The target is an acyl dehydratase from Actinomycetota.

Target sequence: MDARTYRVTRADLVAYAAASGDHNPIHQDEAVALSVGLPGVIAHGMYTLALVARYVDESVGHSGQIAELTAKFTKPVVVPAEGVEVVVEGELTESEGQRVVALTVTCNGEKVLGNPRAVLRA

Starting nanobody (VHH) binder, numbered sequentially along the chain: QLQLVESGGGLVQAGGSMRLSCAASGFSSDTEFGWHRQAPGKQRELVAKILLDDTYEDDSVKGRFTISRDNTKNTVYLQMNSLKVEDTAVYYCAATEIYGGYARVYWGQGTQVTVSS

The two are predicted to dock like this:
């Protein structure tokens, strides 16, 4: 499936915090993020997973097709004041009637999720 | 096998009430459950979530919607009161497990809620 680029801003993270109830200051306050040893403000891991889900829905042409989405959080998505781009690309395969999307998710050329995978509904 | 099955949707008049149910089989007691909704032409949005006894409802539904669960029936509920036309959407049950830096998210097929004026 075609790769897609998603822009991530600190305003997006503030909106996600309000919507999700995850107000951990490492996602909004750079001084706090630096104080705990992070390189800056980072996206919520679950926000990055939501981008993957959006990619899959957009690429298959309708929502509601993901039954299971799994990934390992391997590197933070650092979001500077000007924002950052996250690139998502998936390969759809079918085996034994089950459709699976194996994904690659990168930020600044580095993978940020380990073995991200979506299992689609039969 | 892990399953989420939503029920209880349908047609309701504005100002009315409805309870959605999510039958959740095969999940551990410390799984986070949530309700999301997707209105036509819009992205899916979180409505409410529950982990153990901790609940969260989005500000747009706070005071009107209440998430709860019954562990003896393995069922998660969304009680929706004072329904508005803008609450019209497909409602999805979700289960999220985060363990050792891994995340797994499971989704049900959804149930339609239509609020008429």
């Amino acid at each position: 499936m075609d790769a897609r680029t998603y822009r991530v801003t600190r305003a997006d993270l503030v909106a996600y915090a309000a919507a999700s109830g995850d107000h951990n200051p490492i996602h909004q306050d750079e001084a706090v993020a630096l104080s705990v040893g992070l390189p800056g403000v980072i996206a919520h891991g679950m926000y990055t997973l939501a981008l993957v889900a959006r990619y899959v829905d957009e690429s298959v042409g309708h929502s509601g097709q993901i039954a299971e989405l799994t990934a390992k959080f391997t590197k933070p998505v650092v979001v500077p004041a000007e924002g950052v781009e996250v690139v998502v690309e998936g390969e759809l395969t079918e085996s034994e009637g089950q459709r699976v999307v194996a994904l690659t998710v990168t930020c600044n050329g580095e993978k940020v999720l380990g073995n991200p995978r979506a299992v689609l509904r039969a | 096998q892990l399953q989420l099955v939503e029920s209880g949707g349908g047609l309701v008049q504005a100002g009315g009430s409805m309870r959605l149910s999510c039958a959740a089989s095969g999940f551990s007691s410390d799984t986070e459950f949530g309700w999301h909704r997707q209105a036509p032409g819009k992205q899916r949005e979180l409505v409410a979530k529950i982990l153990l006894d901790d609940t969260y409802e989005d500000d747009s539904v706070k005071g009107r919607f209440t998430i709860s669960r019954d562990n003896t029936k393995n069922t998660v509920y969304l009680q929706m009161n004072s329904l508005k036309v803008e609450d019209t959407a497909v409602y999805y049950c979700a289960a999220t497990e985060i363990y050792g830096g891994y995340a797994r998210v499971y989704w049900g097929q959804g149930t339609q809620v239509t609020v008429s004026s």

Every structure and binding outcome described here is computed rather than measured.

## Variant 1

The starting design is the first template and receives Tyr56Arg, Gly101Asp and Val105Tyr. In CDR2, Tyr56 lies against the target's Ala19–Gly21 and hydrogen-bonds to the backbone of Ala18 and Ala19. In CDR3, Gly101 and Val105 pair backbone to backbone with target strand residues Phe73 and Leu69. For this binder, the combination is predicted to hinder binding and is set aside.

Asp101 adds contact with target Lys72, and Tyr105 with Met46 and Leu69. Arg56 loses the Ser20 contact and the Ala19 hydrogen bond, which may outweigh those additions.

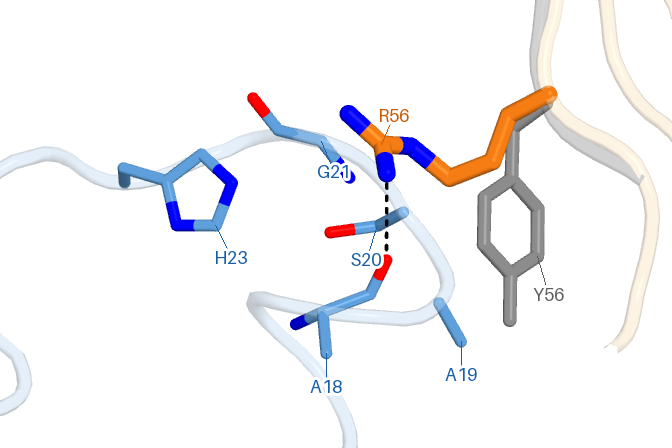
Tyr56Arg near target Ala18–Gly21, with the old binder laid onto the new pose, the old side chain gray, the new one orange and target residues blue. The close-ups each come from a single predicted structure, whose polar contacts are dashed; the text counts only contacts that most of the models share.

## Variant 2

Asp58Val replaces a CDR2 residue that grazes target Ala18 and Ala19. Predicted binding goes up, and this variant becomes the template.

Val58 only brushes Ala19, and binder Tyr56 stops resting against that residue, so the contacts do not explain the gain. Removing a charge beside the target's alanines may help.

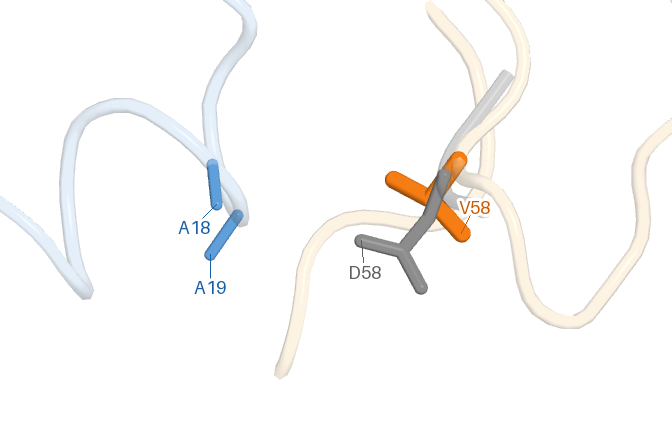
Asp58Val beside target Ala18 and Ala19.

## Variant 3

Arg104Met replaces a CDR3 arginine that lies against target Glu68 and Thr70 and forms a salt bridge with Glu68. Adding this swap should make binding far weaker, so the template stands.

The variant cannot be placed reliably on the target. Methionine is long but neutral, suggesting that the positive charge matters.

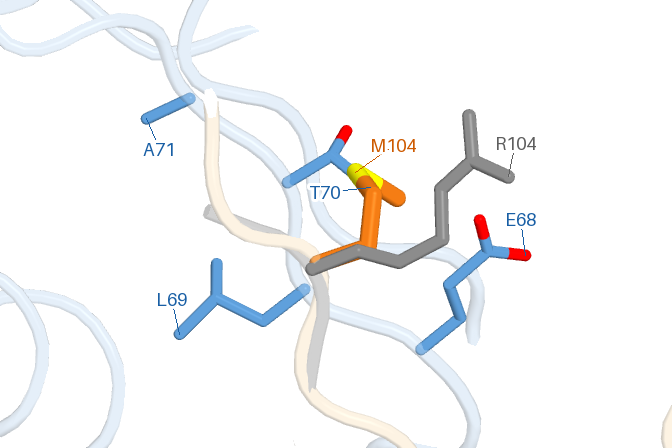
Arg104Met laid onto the template's pose, near target Glu68–Ala71.

## Variant 4

Val58Ile, Tyr102Asn and Arg104Gln alter residues that respectively skim target Ala19, rest on Lys72 and pair with Glu68. With these swaps, modelled affinity falls sharply.

No dependable binding pose emerges. Losing the arginine's charge is again a plausible cause, although the other swaps may contribute.

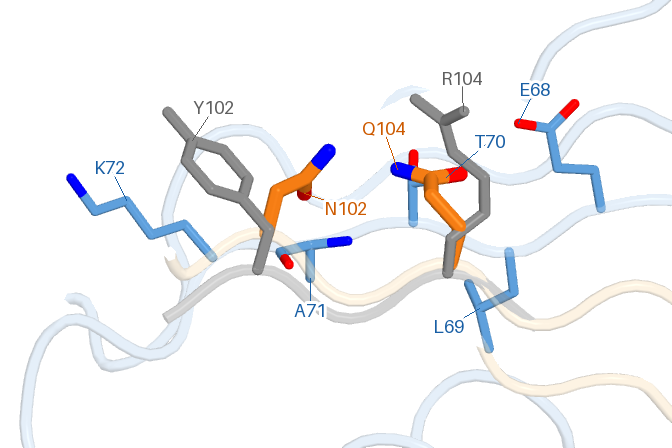
Tyr102Asn and Arg104Gln laid onto the template's pose, along target Glu68–Lys72.

## Variant 5

Arg104Tyr puts an aromatic ring where arginine meets target Glu68 and Thr70. The variant is predicted to engage the target far less strongly than the template does.

Its placement is uncertain. A ring apparently substitutes for the charged group no better than methionine's flexible chain.

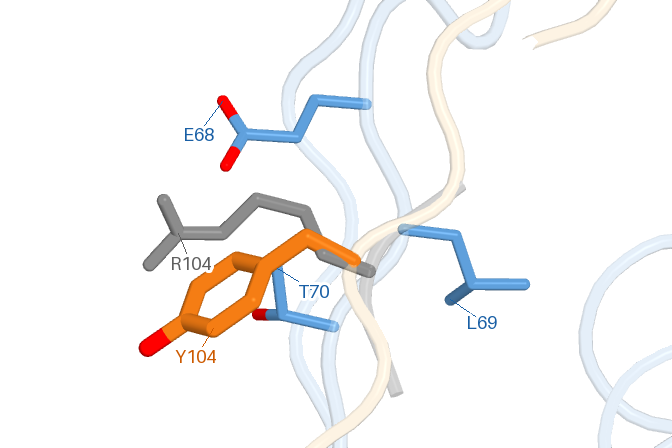
Arg104Tyr laid onto the template's pose, near target Glu68–Thr70.

## Variant 6

This variant combines Tyr56Phe, Ala103Phe and Val105Ile. Template Tyr56 contacts target Ala18, Ser20 and Gly21. Ala103 touches target Phe73 and pairs with the Ala71 backbone, while Val105 pairs with that of Leu69. For this binder, the set is expected to hinder binding severely.

Phe56 lies on target Ala19–Gly21 without a hydrogen bond. Phe103 and Ile105 keep their backbone bonds, and both reach target Met46 and Leu49. The added contacts do not explain the loss, though crowding on this hydrophobic patch is possible.

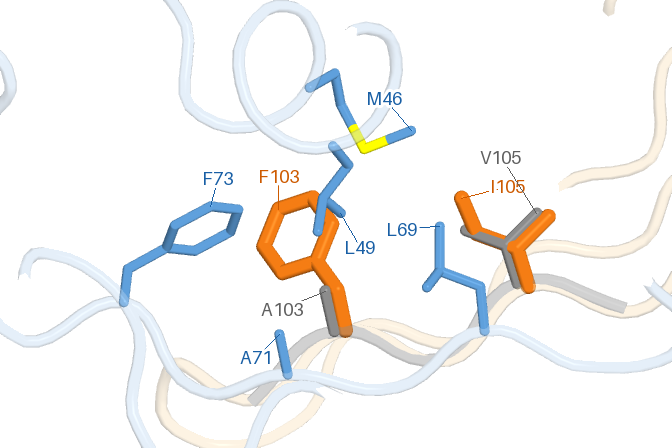
Ala103Phe and Val105Ile among target Met46, Leu49, Leu69, Ala71 and Phe73.

## Variant 7

Tyr56Arg, Gly100Glu and Tyr102Phe change the tyrosine at target Ala18, Ser20 and Gly21, a glycine grazing Lys72, and the ring resting on Lys72. Computed binding stays about level, and the template is retained.

Arg56 keeps the Ser20 and Gly21 contacts but not the Ala18 bond, Glu100 finds no lasting partner, and Phe102 stays on Lys72. Binder Gln43 and Val58 settle against target Arg54 and Ala19, while binder Leu46 leaves Ser20. These shifts may cancel out.

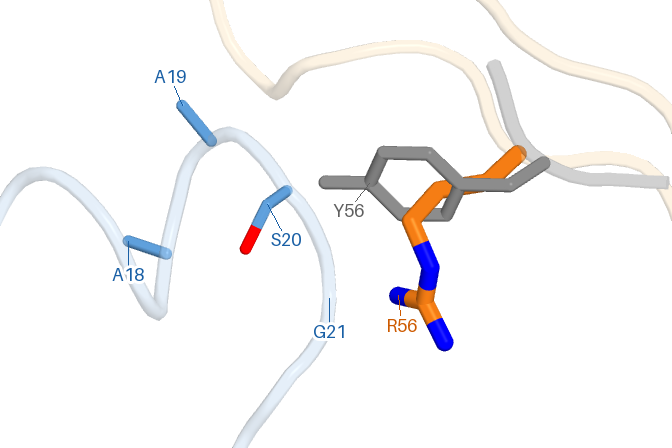
Tyr56Arg beside target Ala18–Gly21.

## Variant 8

Ala103Met, Arg104Tyr and Val105Tyr replace the CDR3 stretch that runs along the target's Glu68–Phe73 strand. Adding them should make binding much weaker.

The prediction gives no trustworthy pose. Arg104Tyr is damaging alone and could account for this, leaving the effect of its enlarged neighbours unknown.

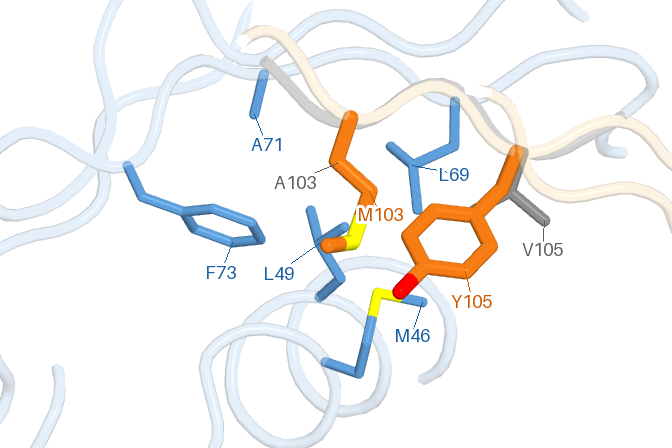
Val105Tyr and Ala103Met laid onto the template's pose, near target Met46, Leu49, Leu69 and Phe73.

## Variant 9

Tyr56Phe, Tyr102Leu and Val105Ile alter residues that meet the target around Ser20, at Lys72 and along the Leu69 backbone, respectively. So modified, the binder rises in predicted affinity and becomes the template.

Phe56 covers target Ala19–Gly21, Leu102 stays on Lys72, and Ile105 adds side-chain contact with Met46, Leu49 and Leu69. Binder Arg104 no longer lies against Glu68. Better hydrophobic packing may explain the gain. Variant 6 shares Tyr56Phe and Val105Ile, which points to Ala103Phe as its likely liability.

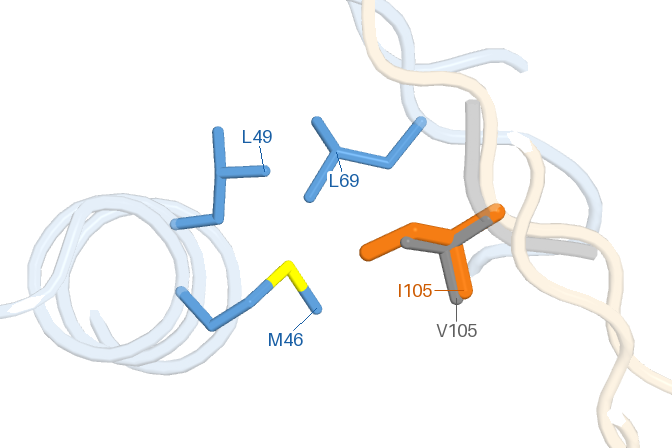
Val105Ile against target Met46, Leu49 and Leu69.

## Variant 10

Phe56Ser, Leu102Asp and Ala103Asp put polar groups in place of side chains touching target Ala19–Gly21, Lys72 and Phe73. The variant is modelled as engaging the target far less strongly than the template does.

No reliable contacts can be assigned. Losing the ring or burying a charge beside Phe73 could each be costly.

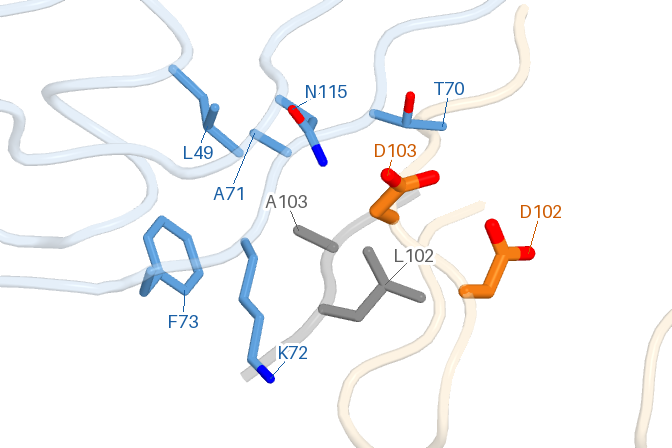
Ala103Asp and Leu102Asp laid onto the template's pose, near target Leu49 and Thr70–Phe73.

## Variant 11

Thr96Ile and Ala103Phe enlarge CDR3 residues that rest on target Met46 and Phe73, respectively. For this binder, the pair greatly hinders predicted binding.

The pose is unresolved. A second large loss involving Phe103 suggests limited room there, although Thr96Ile is not tested separately.

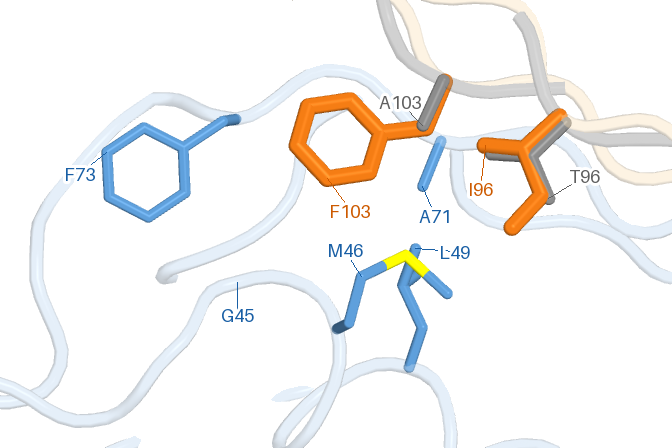
Ala103Phe and Thr96Ile near target Met46, Leu49, Ala71 and Phe73.

## Variant 12

Gly101Arg and Leu102Ile change the backbone partner of target Phe73 and the side chain on Lys72. Predicted binding essentially stays put, and neither swap is kept.

Arg101 retains the backbone bond and leans on Lys72 and Phe73, while Ile102 still touches Lys72. Repulsion between arginine and lysine may offset the extra packing.

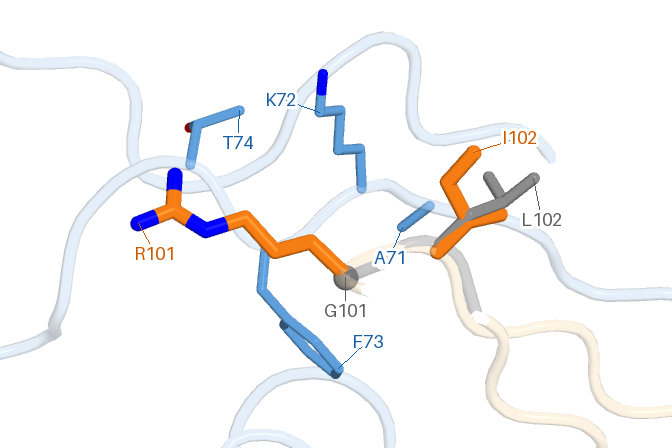
Gly101Arg and Leu102Ile along target Ala71–Thr74.

## Variant 13

Phe56Arg replaces the ring covering target Ala19–Gly21. Adding this swap should make binding weaker.

Arg56 gains a hydrogen bond to the target's Ala18 backbone but loses contact with Ala19. These small residues probably suit a flat ring better than a flexible, charged chain.

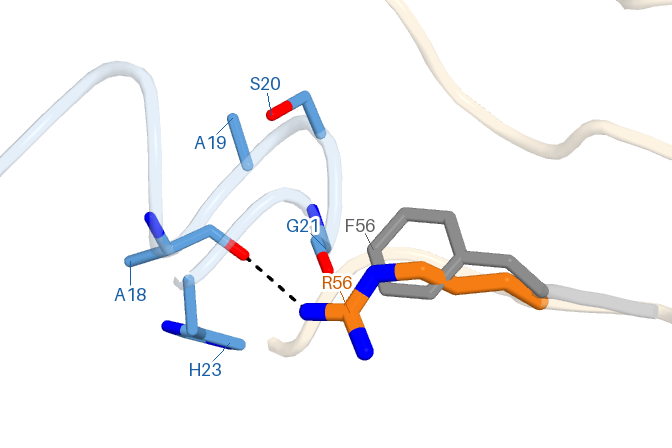
Phe56Arg near target Ala18–Gly21 and His23.

## Variant 14

Gly100Leu and Ile105Trp enlarge a residue skimming target Lys72 and another seated on Met46, Leu49 and Leu69. Computed affinity holds roughly steady, so the template is unchanged.

Leu100 remains peripheral. Trp105 keeps the isoleucine's contacts and reaches target Ala50, while binder Gln43 gains a hydrogen bond to Arg54. Position 105 appears to accommodate bulk without clear benefit.

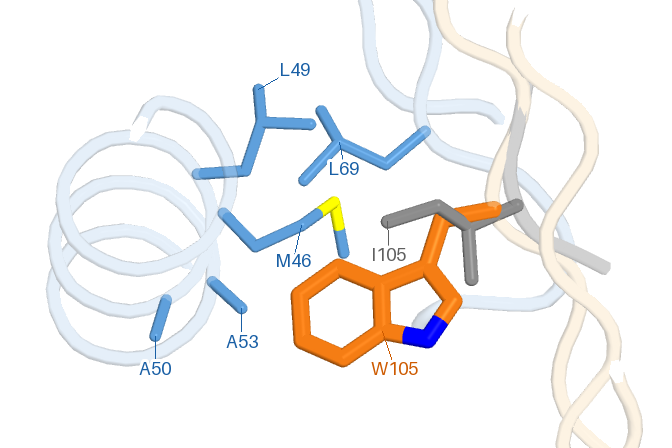
Ile105Trp among target Met46, Leu49, Ala50, Ala53 and Leu69.

## Variant 15

Phe56Ser and Gly101Glu replace the ring on target Ala19–Gly21 and the glycine paired with Phe73. The variant is expected to engage the target less strongly than the template does.

Glu101 forms a salt bridge with target Lys72, and binder Gln43 and Lys49 add contacts with Arg54 and Ser20. Ser56, however, hardly reaches the target, and the lost packing probably dominates.

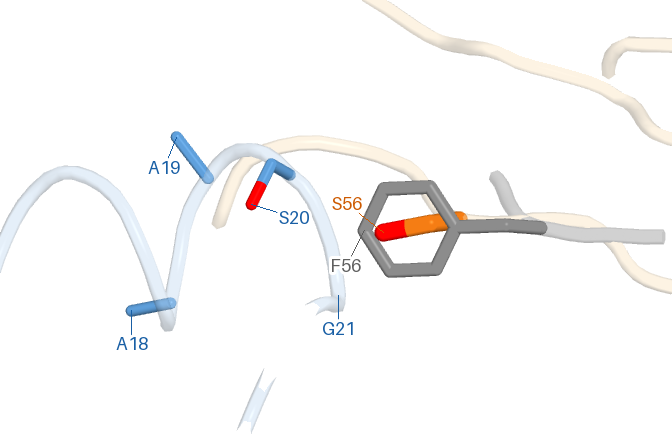
Phe56Ser beside target Ala18–Gly21.

## Variant 16

Gly101Ile and Ala103Leu enlarge the backbone partners of target Phe73 and Ala71. For this binder, the swaps are predicted to hinder binding heavily.

No convincing pose is found. The result again fits a size limit at position 103, though the branched Ile101 may share responsibility.

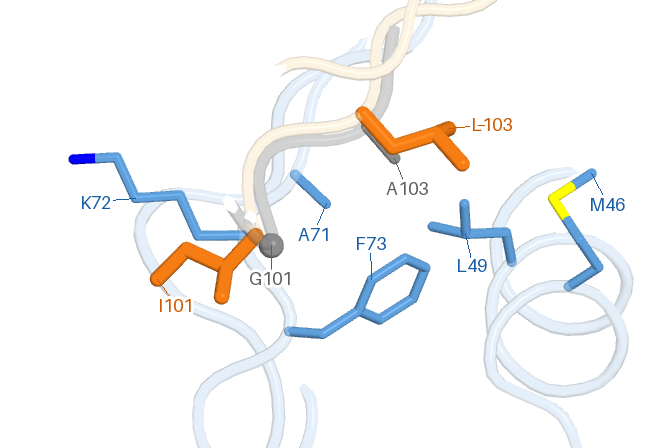
Ala103Leu and Gly101Ile laid onto the template's pose, near target Met46, Leu49 and Ala71–Phe73.

## Variant 17

Gly101Leu and Leu102Asp change the glycine bonded to target Phe73 and the leucine resting on Lys72. Modelled binding goes up, and both swaps enter the template.

Leu101 keeps the backbone bond and lies against Phe73, while Asp102 forms a salt bridge with Lys72. Binder Gln109 gains a backbone hydrogen bond to target Gln65, and Ile105 loses its packing against Leu69. Hydrophobic contact and charge pairing may both help, but neither swap is isolated.

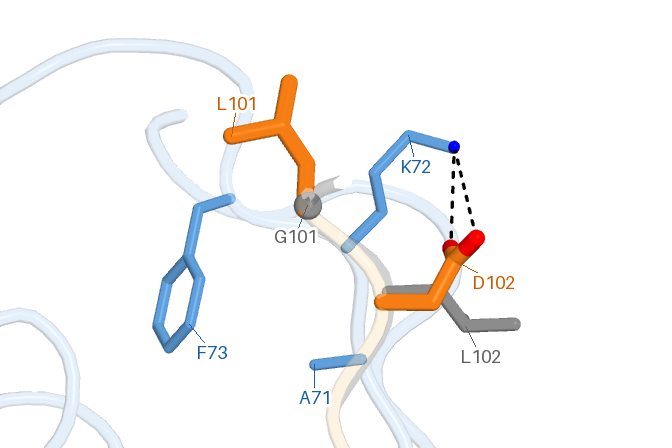
Gly101Leu and Leu102Asp along target Ala71–Phe73.

## The resulting design

Variant 17 is the best overall, with predicted binding far stronger than that of the starting design. It carries Tyr56Phe, Asp58Val, Gly101Leu, Tyr102Asp and Val105Ile.

Final sequence: QLQLVESGGGLVQAGGSMRLSCAASGFSSDTEFGWHRQAPGKQRELVAKILLDDTFEVDSVKGRFTISRDNTKNTVYLQMNSLKVEDTAVYYCAATEIYGLDARIYWGQGTQVTVSS

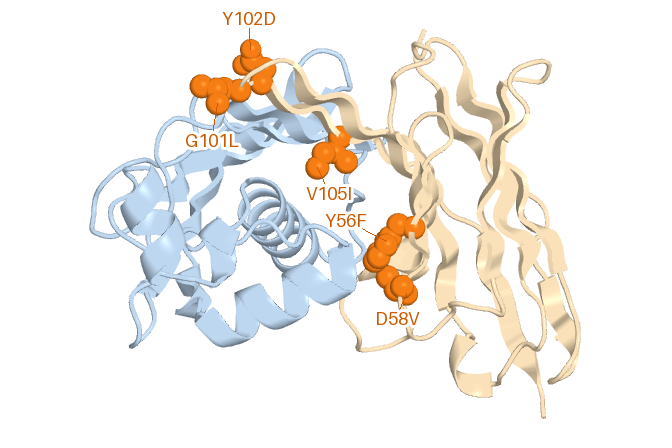
The final complex, with the target pale blue, the binder pale orange and side chains that differ from the start as orange spheres.

## What the predictions favor

The predictions favor a binder that pairs with the target's Ala67–Phe73 strand through the backbones of positions 101, 103, 105 and framework Trp107. Along this stretch, they favor leucine at 101 beside target Phe73 together with aspartate at 102 opposite Lys72. Position 105 suits a hydrophobic residue such as isoleucine on target Met46 and Leu49. In CDR2, the preferred residues are an aromatic at 56, over target Ala19–Gly21, and valine rather than aspartate at 58.

Binder Ala103 and Arg104 are best retained, since every variant replacing either shows a large predicted loss. Ala103 is only ever changed alongside other residues, so its size limit is an inference. Arg104 contacts only target Thr70 in the final model, so its earlier salt bridge may not be its whole role. The predictions argue against bulk or charge at 103, neutral replacements at 104, and serine or arginine in place of Phe56.